The starting design is a nanobody of 113 residues, modelled against a largely helical patch of cell wall mannoprotein 1 from Aspergillus subgenus Circumdati.

Target sequence: MLAKHVLAVLLSVGASAIPFDKRDASAVLADFNTLSTDLSALGSAISSFDGTLNGALGVQQKEGQVETALKQTVSDVKASTAFSAADSTSVTNAVTGLEPSIVNVLNDLVSKKSGFDSVGVTSIVVSDLNSLHDLTGQLSTELQSKVTSGDASTISDEAARLDAEYKKAIAAYS

Starting nanobody: QVQLQESGGGLVQPGGSLRLSCAASGTTYRMEWAGWYRQAPGKERELVASISEIGITYYAESVEGRFTISRDNVKNTLYLQMNSLKPEDTAMYYCRDFVSNSWGQGTQVTVSS

Structure prediction before any mutation:
Amino acid sequence: MLAKHVLAVLLSVGASAIPFDKRDASAVLADFNTLSTDLSALGSAISSFDGTLNGALGVQQKEGQVETALKQTVSDVKASTAFSAADSTSVTNAVTGLEPSIVNVLNDLVSKKSGFDSVGVTSIVVSDLNSLHDLTGQLSTELQSKVTSGDASTISDEAARLDAEYKKAIAAYS
Amino acid sequence: QVQLQESGGGLVQPGGSLRLSCAASGTTYRMEWAGWYRQAPGKERELVASISEIGITYYAESVEGRFTISRDNVKNTLYLQMNSLKPEDTAMYYCRDFVSNSWGQGTQVTVSS
């Protein structure tokens, strides 16, 4: 398996060889790895949330990291040319692979609502949900313009499922 | 887009008191969830106190009982009342709005023996 070493080499060499405004599938896949890590950290922070104000701040900090990773991913997809069939498959698998993590975060936020209510931070949780919803939609839209038509259909179906999950979570906080 | 400005720092003797203020400006935004951090020379920035929209507070153990965070919603201003100051409270103090993730520029507090 060359993925670990190839990714490290491509990231260091790719930055020196690729124009500032141009990205490829390897950069986008690296972004998905970061996003996966940050979603897991956010999920862990929500799951271990203790109902205290300081615990809620810990969750907010992890949510901020997910937003930053999402924004970077959207930016890199926008800067990419259309993906090859092989890269389209890899990118599509990466983004659909995130769906369970996103759904778990949303479900956990709903289950912990009473704790967030008790420390008076409901307004920021609603703001976070709206931001994540918007960024997830932007990512899906940009990916659909760069992948094959079959993969675009797969990503579109995921986007519809996630949209429903975000709306459900936001409604629970209304 | 929220602009934060701290004031009220200065030089004080051990056992003295200071009151820090953080004025928020910009549009109609109201500071809802906010706090005070401090950074002593050679140390990482640490959370000192925070206050939620409904007035729930948090204090670091090192300041509990000596510091009081409060908010004036009319003036859109966050306060930190610091009593019984110690040399180890010497730091640059920063306010932070957790909703906009905005930071102030800081105000120096020096407690000299």

Numbering runs sequentially along each chain, without an antibody scheme. Nothing here is measured in a lab: structures are computed, and each effect is judged from the predicted interface.

The binder's Trp33, in CDR1, spreads over target Leu53, Ala56, Leu57, Gln60, Val121 and Ile124. CDR2 reaches from target Leu53 and Asn54 across to Val119, Gly120 and Ser123. In CDR3, Phe98 rests on target Leu57 and Val99 on target Ile124. Each mutant is built on, and compared with, the best design so far, called the reference.

## Glu53 in CDR2

With Glu53 changed to Thr, predicted binding is essentially unaffected. The glutamate hydrogen-bonds to target Ser123, whereas the shorter threonine only grazes Gly120, Ser123 and Ile124. That bond apparently contributes little, and the reference keeps Glu53.

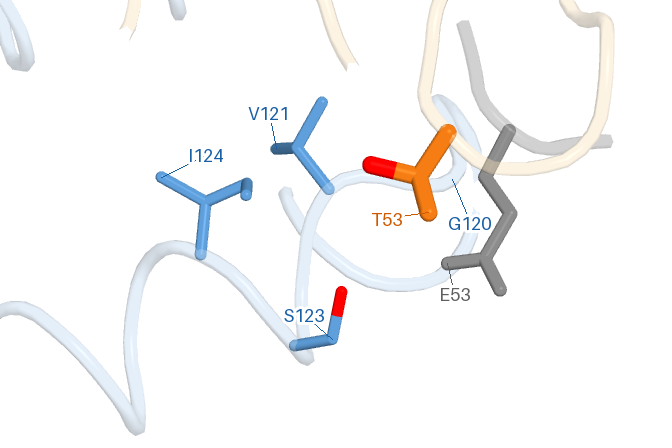
Binder Glu53 to Thr near target Gly120, Ser123 and Ile124, with the old side chain gray, the new one orange and target residues blue. The close-ups each come from a single predicted structure, whose polar contacts are dashed; a bond that most other predictions lack is treated as absent in the text.

## Ile54 in CDR2

The next mutant, Ile54 to Gly, is predicted to bind more strongly than the reference. Isoleucine leans on target Val119 and Gly120, while glycine makes a backbone-to-backbone hydrogen bond with Gly120. Removing the branched side chain probably lets the two main chains meet. Gly54 is carried forward.

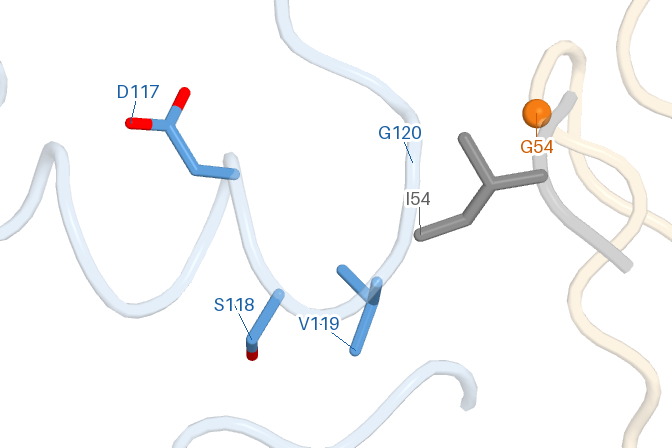
Binder Ile54 to Gly beside target Val119 and Gly120.

## A charge at position 54

Changing Gly54 to Arg gives a far weaker predicted binder. Arginine touches target Gly120 and forms a salt bridge and a hydrogen bond with Asp117. However, the main-chain bond to Gly120 disappears, as does a backbone hydrogen bond linking binder Phe98 to target Gln60. The salt bridge seems a poor exchange for a close fit, so Gly54 stays.

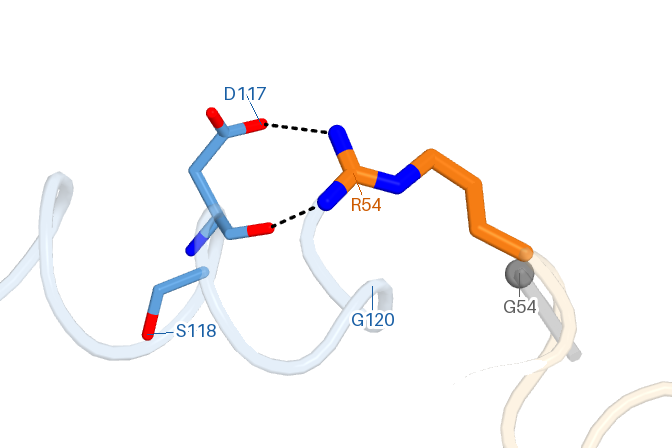
Binder Gly54 to Arg with target Asp117, Ser118 and Gly120.

## Tyr58 in CDR2

The Tyr58 to Glu edit helps predicted binding. Tyrosine lies against target Leu53 and Asn54; glutamate still touches Leu53 and hydrogen-bonds to the backbone of both. They sit at the start of a helix, where free amide groups would suit a carboxylate. Although the Phe98 bond to target Gln60 is lost here too, Glu58 joins the reference.

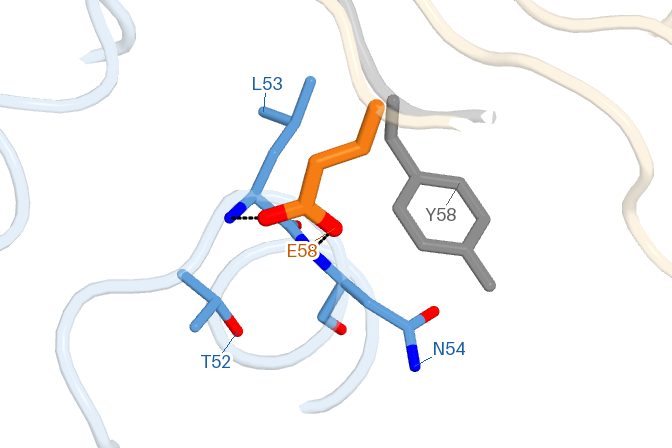
Binder Tyr58 to Glu with target Thr52, Leu53 and Asn54.

## Trp33 and Ile56

Make the edits Trp33 to Leu and Ile56 to Val, and the reference is outperformed in the prediction. Leu33 keeps target Leu57, Gln60 and Ile124 but gives up Leu53, Ala56 and Val121. Val56 retains target Val119 and adds Leu53. Binder Ser50 gains a hydrogen bond to target Asn54, and Glu58 settles against that residue too.

Smaller side chains may let the surfaces sit closer, though neither edit can be credited alone. Both are kept.

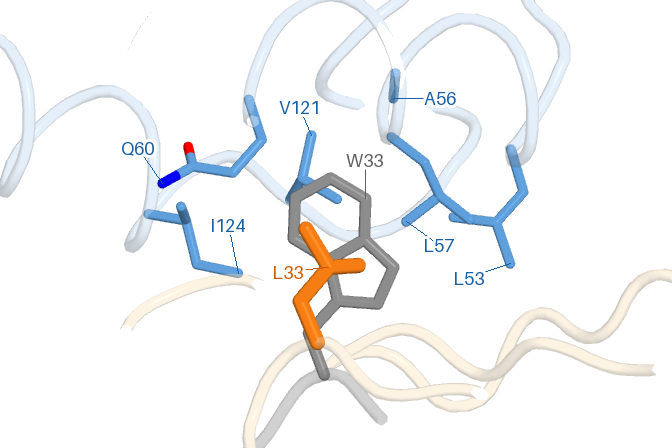
Binder Trp33 to Leu among target Leu53, Ala56, Leu57, Gln60, Val121 and Ile124.

## Glu32 and Val99

Under Glu32 to Arg in CDR1 and Val99 to Ile in CDR3, computed binding is better. Both old residues contact target Ile124, as do their replacements. Arg32 adds hydrogen bonds to target Ser123, including its backbone, and to Ser127, while Ile99 extends to Gln60. Arginine's long stem and donor-rich tip plausibly suit a hydrophobic residue bordered by serines. The pair enters the reference.

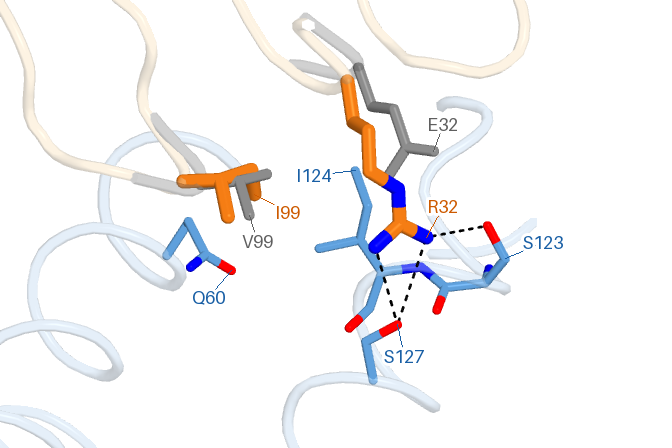
Binder Glu32 to Arg and Val99 to Ile with target Gln60, Ser123, Ile124 and Ser127.

## Glu58 and Phe98

A mutant combining Glu58 to Tyr with Phe98 to Leu is expected to bind far more weakly. Tyr58 touches target Leu53 and Asn54 without bonding to their backbone. Leu98 still meets target Leu57, now joined by binder Leu47, but Leu33 loses target Ile124. The earlier single edit at 58 makes the missing hydrogen bonds a likely cause, although Leu98 may contribute. Neither edit is kept.

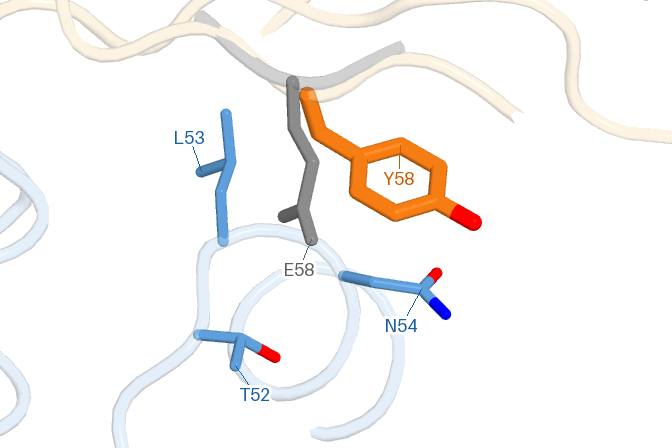
Binder Glu58 to Tyr beside target Thr52, Leu53 and Asn54.

## Ser50 and Glu53

Ser50 to Tyr with Glu53 to Ser, both in CDR2, yields a much weaker predicted binder. In the reference, Ser50 sits against target Leu53. Tyrosine also reaches Val119 and bonds to its backbone, while Ser53 keeps a bond to target Ser123 but loses Ile124.

The whole binder shifts: Arg32 loses its bonds to target Ser123, and Leu33 slides from Leu57 toward Leu53 and Val121. The ring may be too bulky for this spot. The reference stands.

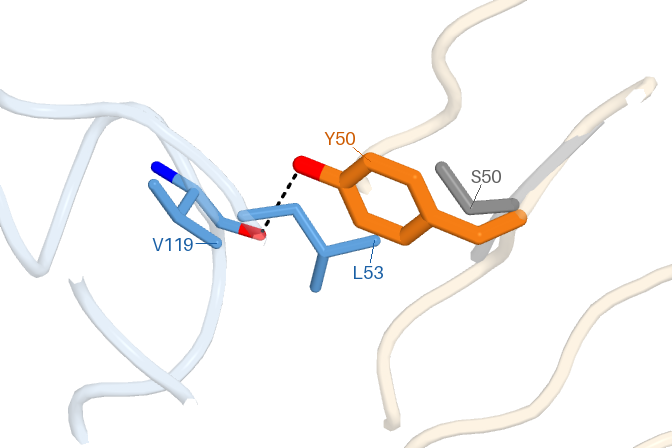
Binder Ser50 to Tyr near target Leu53 and Val119, with the old binder overlaid on the new pose.

## Val56 and Thr57

Changing Val56 to Trp and Thr57 to Val hurts predicted binding. Where valine touches target Val119, tryptophan covers Ser118 through Gly120 and bonds to the Ser118 backbone. Binder position 57 just brushes target Leu53 either way. These contacts do not explain the decline, and both edits are dropped.

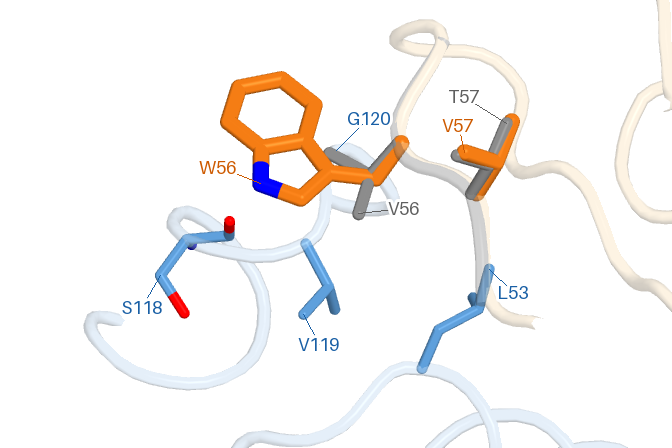
Binder Val56 to Trp and Thr57 to Val with target Leu53, Ser118, Val119 and Gly120.

## Ser50 and Phe98

If Ser50 becomes Phe and Phe98 becomes Trp, the reference remains by far the better predicted binder. Phe50 adds target Leu57 to its Leu53 contact, and Trp98 adds Gln61 to Leu57, but binder Glu58 no longer nestles against target Asn54. Larger rings may prop the surfaces apart, and neither is retained.

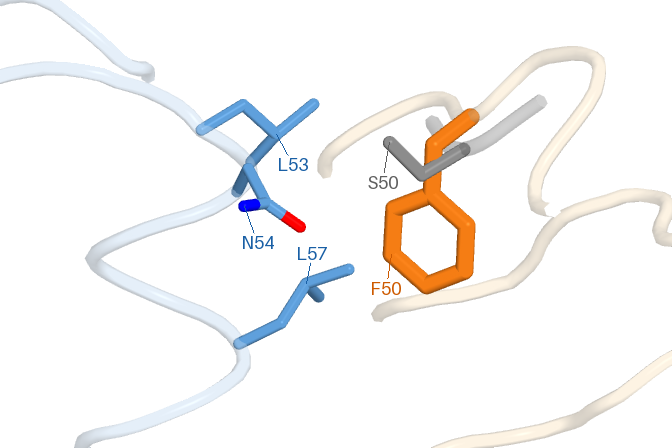
Binder Ser50 to Phe with target Leu53, Asn54 and Leu57.

## Arg32 and Ser50

Under Arg32 to Glu and Ser50 to Thr, modelled binding is far worse. Glu32 keeps target Ile124 but loses the bonds to Ser123 and Ser127. Thr50, like Phe50, reaches target Leu57, and again Glu58 loosens against Asn54. Binder Ser52 gains a bond to the backbone of target Gly120, apparently without compensating. Either edit could be costly, and the reference is unchanged.

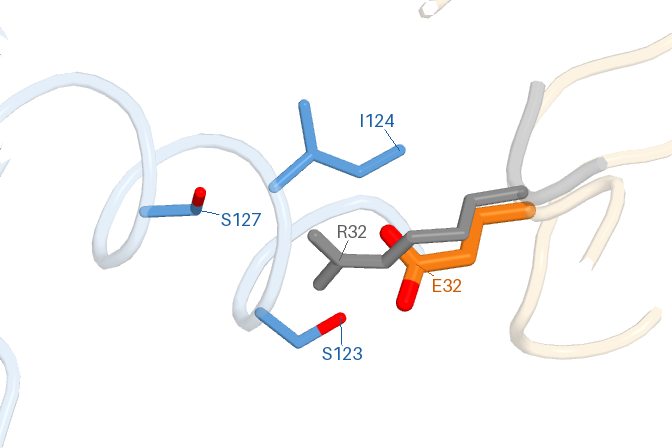
Binder Arg32 to Glu with target Ser123, Ile124 and Ser127.

## Arg32 and Ile99

The mutant carrying Arg32 to Val and Ile99 to His is predicted to bind much more weakly. Both positions still touch target Ile124. Valine cannot make arginine's side-chain hydrogen bonds, and His99 picks up one to target Ser127 while giving up Gln60. That bond seems not to replace what is lost, so both edits are discarded.

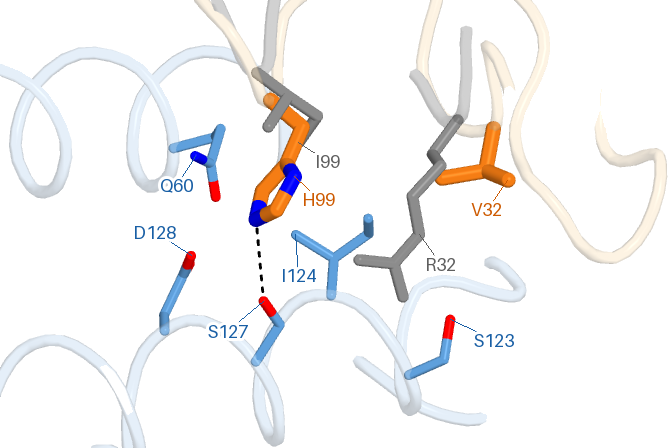
Binder Arg32 to Val and Ile99 to His with target Gln60, Ser123, Ile124, Ser127 and Asp128.

## Arg32 alone

Changing Arg32 to Gln produces a weaker predicted binder. Glutamine stays against target Ile124 but, though polar, bonds to neither Ser123 nor Ser127. This single edit shows that arginine itself matters to the prediction, probably through its reach and hydrogen-bond donors. Arg32 stays.

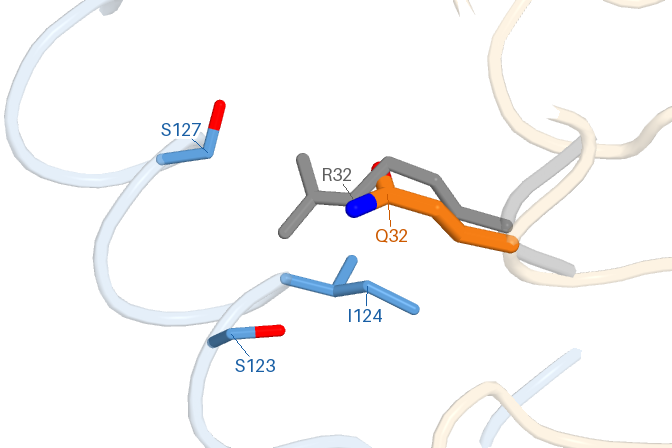
Binder Arg32 to Gln with target Ser123, Ile124 and Ser127.

## Phe98 alone

The Phe98 to Tyr edit is about neutral for predicted binding. Either ring rests on target Leu57, and the added hydroxyl finds no partner on the target. The reference keeps Phe98.

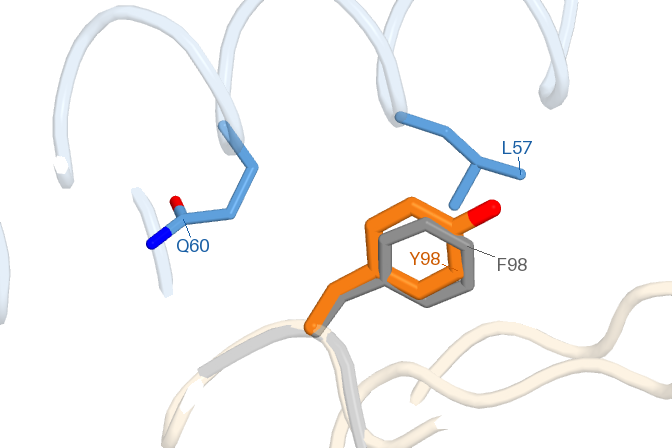
Binder Phe98 to Tyr near target Leu57 and Gln60.

## Ser50 and Gly54

Combine Ser50 to Tyr with Gly54 to Arg, and the reference is predicted to bind far better than the mutant. Tyr50 extends from target Leu53 to Val119, and Arg54 trades the Gly120 backbone bond for a salt bridge to Asp117. The binder moves, taking Leu33 off target Leu57, Gln60 and Ile124. Both Tyr50 mutants shift, which suggests crowding, but Arg54 is already unfavorable alone. Neither edit is adopted.

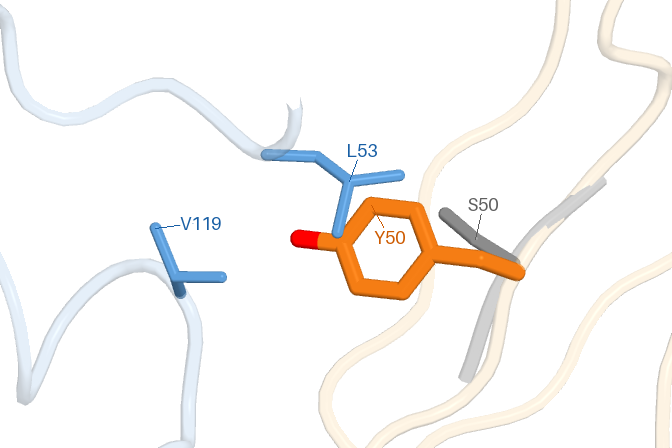
Binder Ser50 to Tyr near target Leu53 and Val119, with the old binder superposed on the new pose.

## Arg32 and Gly54

With Arg32 to Leu and Gly54 to Lys, predicted binding is worse. Leu32 loses the serine bonds and hardly reaches target Ile124. Lys54 lies against target Gly120 and preserves the backbone bond, so that bond does not strictly require glycine. Losing Arg32 is the likelier cause, though the edits are not separated. Both are left out.

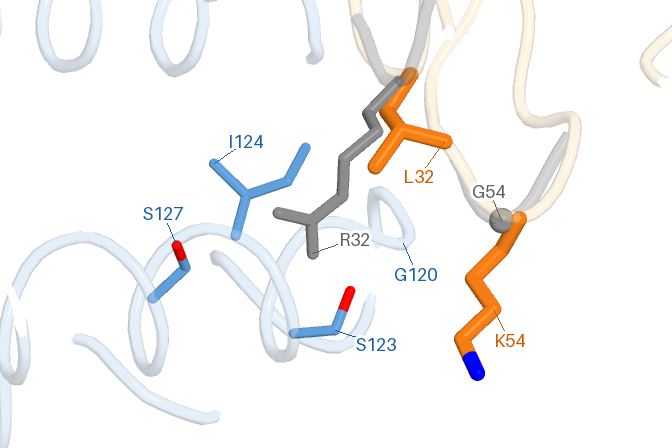
Binder Arg32 to Leu and Gly54 to Lys with target Gly120, Ser123, Ile124 and Ser127.

## The resulting design

The best design carries Glu32 to Arg, Trp33 to Leu, Ile54 to Gly, Ile56 to Val, Tyr58 to Glu and Val99 to Ile. Its interface is confidently modelled, and its predicted binding is far better than that of the start.

Final nanobody: QVQLQESGGGLVQPGGSLRLSCAASGTTYRMRLAGWYRQAPGKERELVASISEGGVTEYAESVEGRFTISRDNVKNTLYLQMNSLKPEDTAMYYCRDFISNSWGQGTQVTVSS

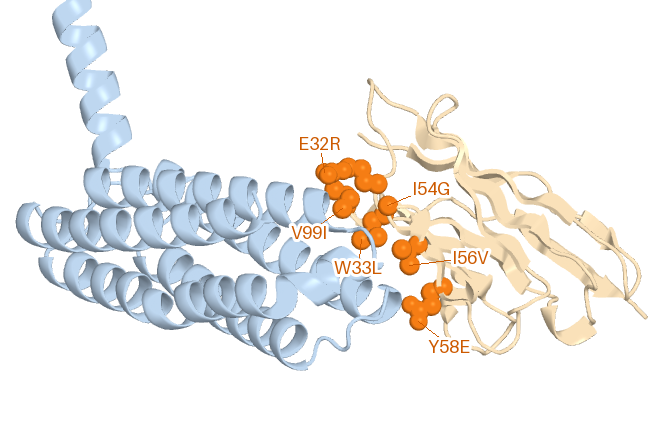
The final complex, with the target pale blue, the binder pale orange and side chains that differ from the start shown as orange spheres.

The predictions favor a compact hydrophobic center ringed by hydrogen bonds. Binder Leu33 and Ile99 cover target Gln60 and Ile124, Val56 meets Val119, and Phe or Tyr at 98 joins Leu33 on Leu57. Around them, the favored residues are Arg32 for target Ser123 and Ser127, Gly54 for a close approach to Gly120, and Glu58 for the backbone of Leu53 and Asn54. Binder position 53 accepts Glu or Thr.

The predictions disfavor replacing Arg32 or placing Arg at 54, even for a salt bridge. Enlarging Ser50 or putting Trp at 56 also looks unfavorable, though those edits appear only in pairs. On this target, extra contact seems to count for less than a close fit that preserves the surrounding hydrogen bonds.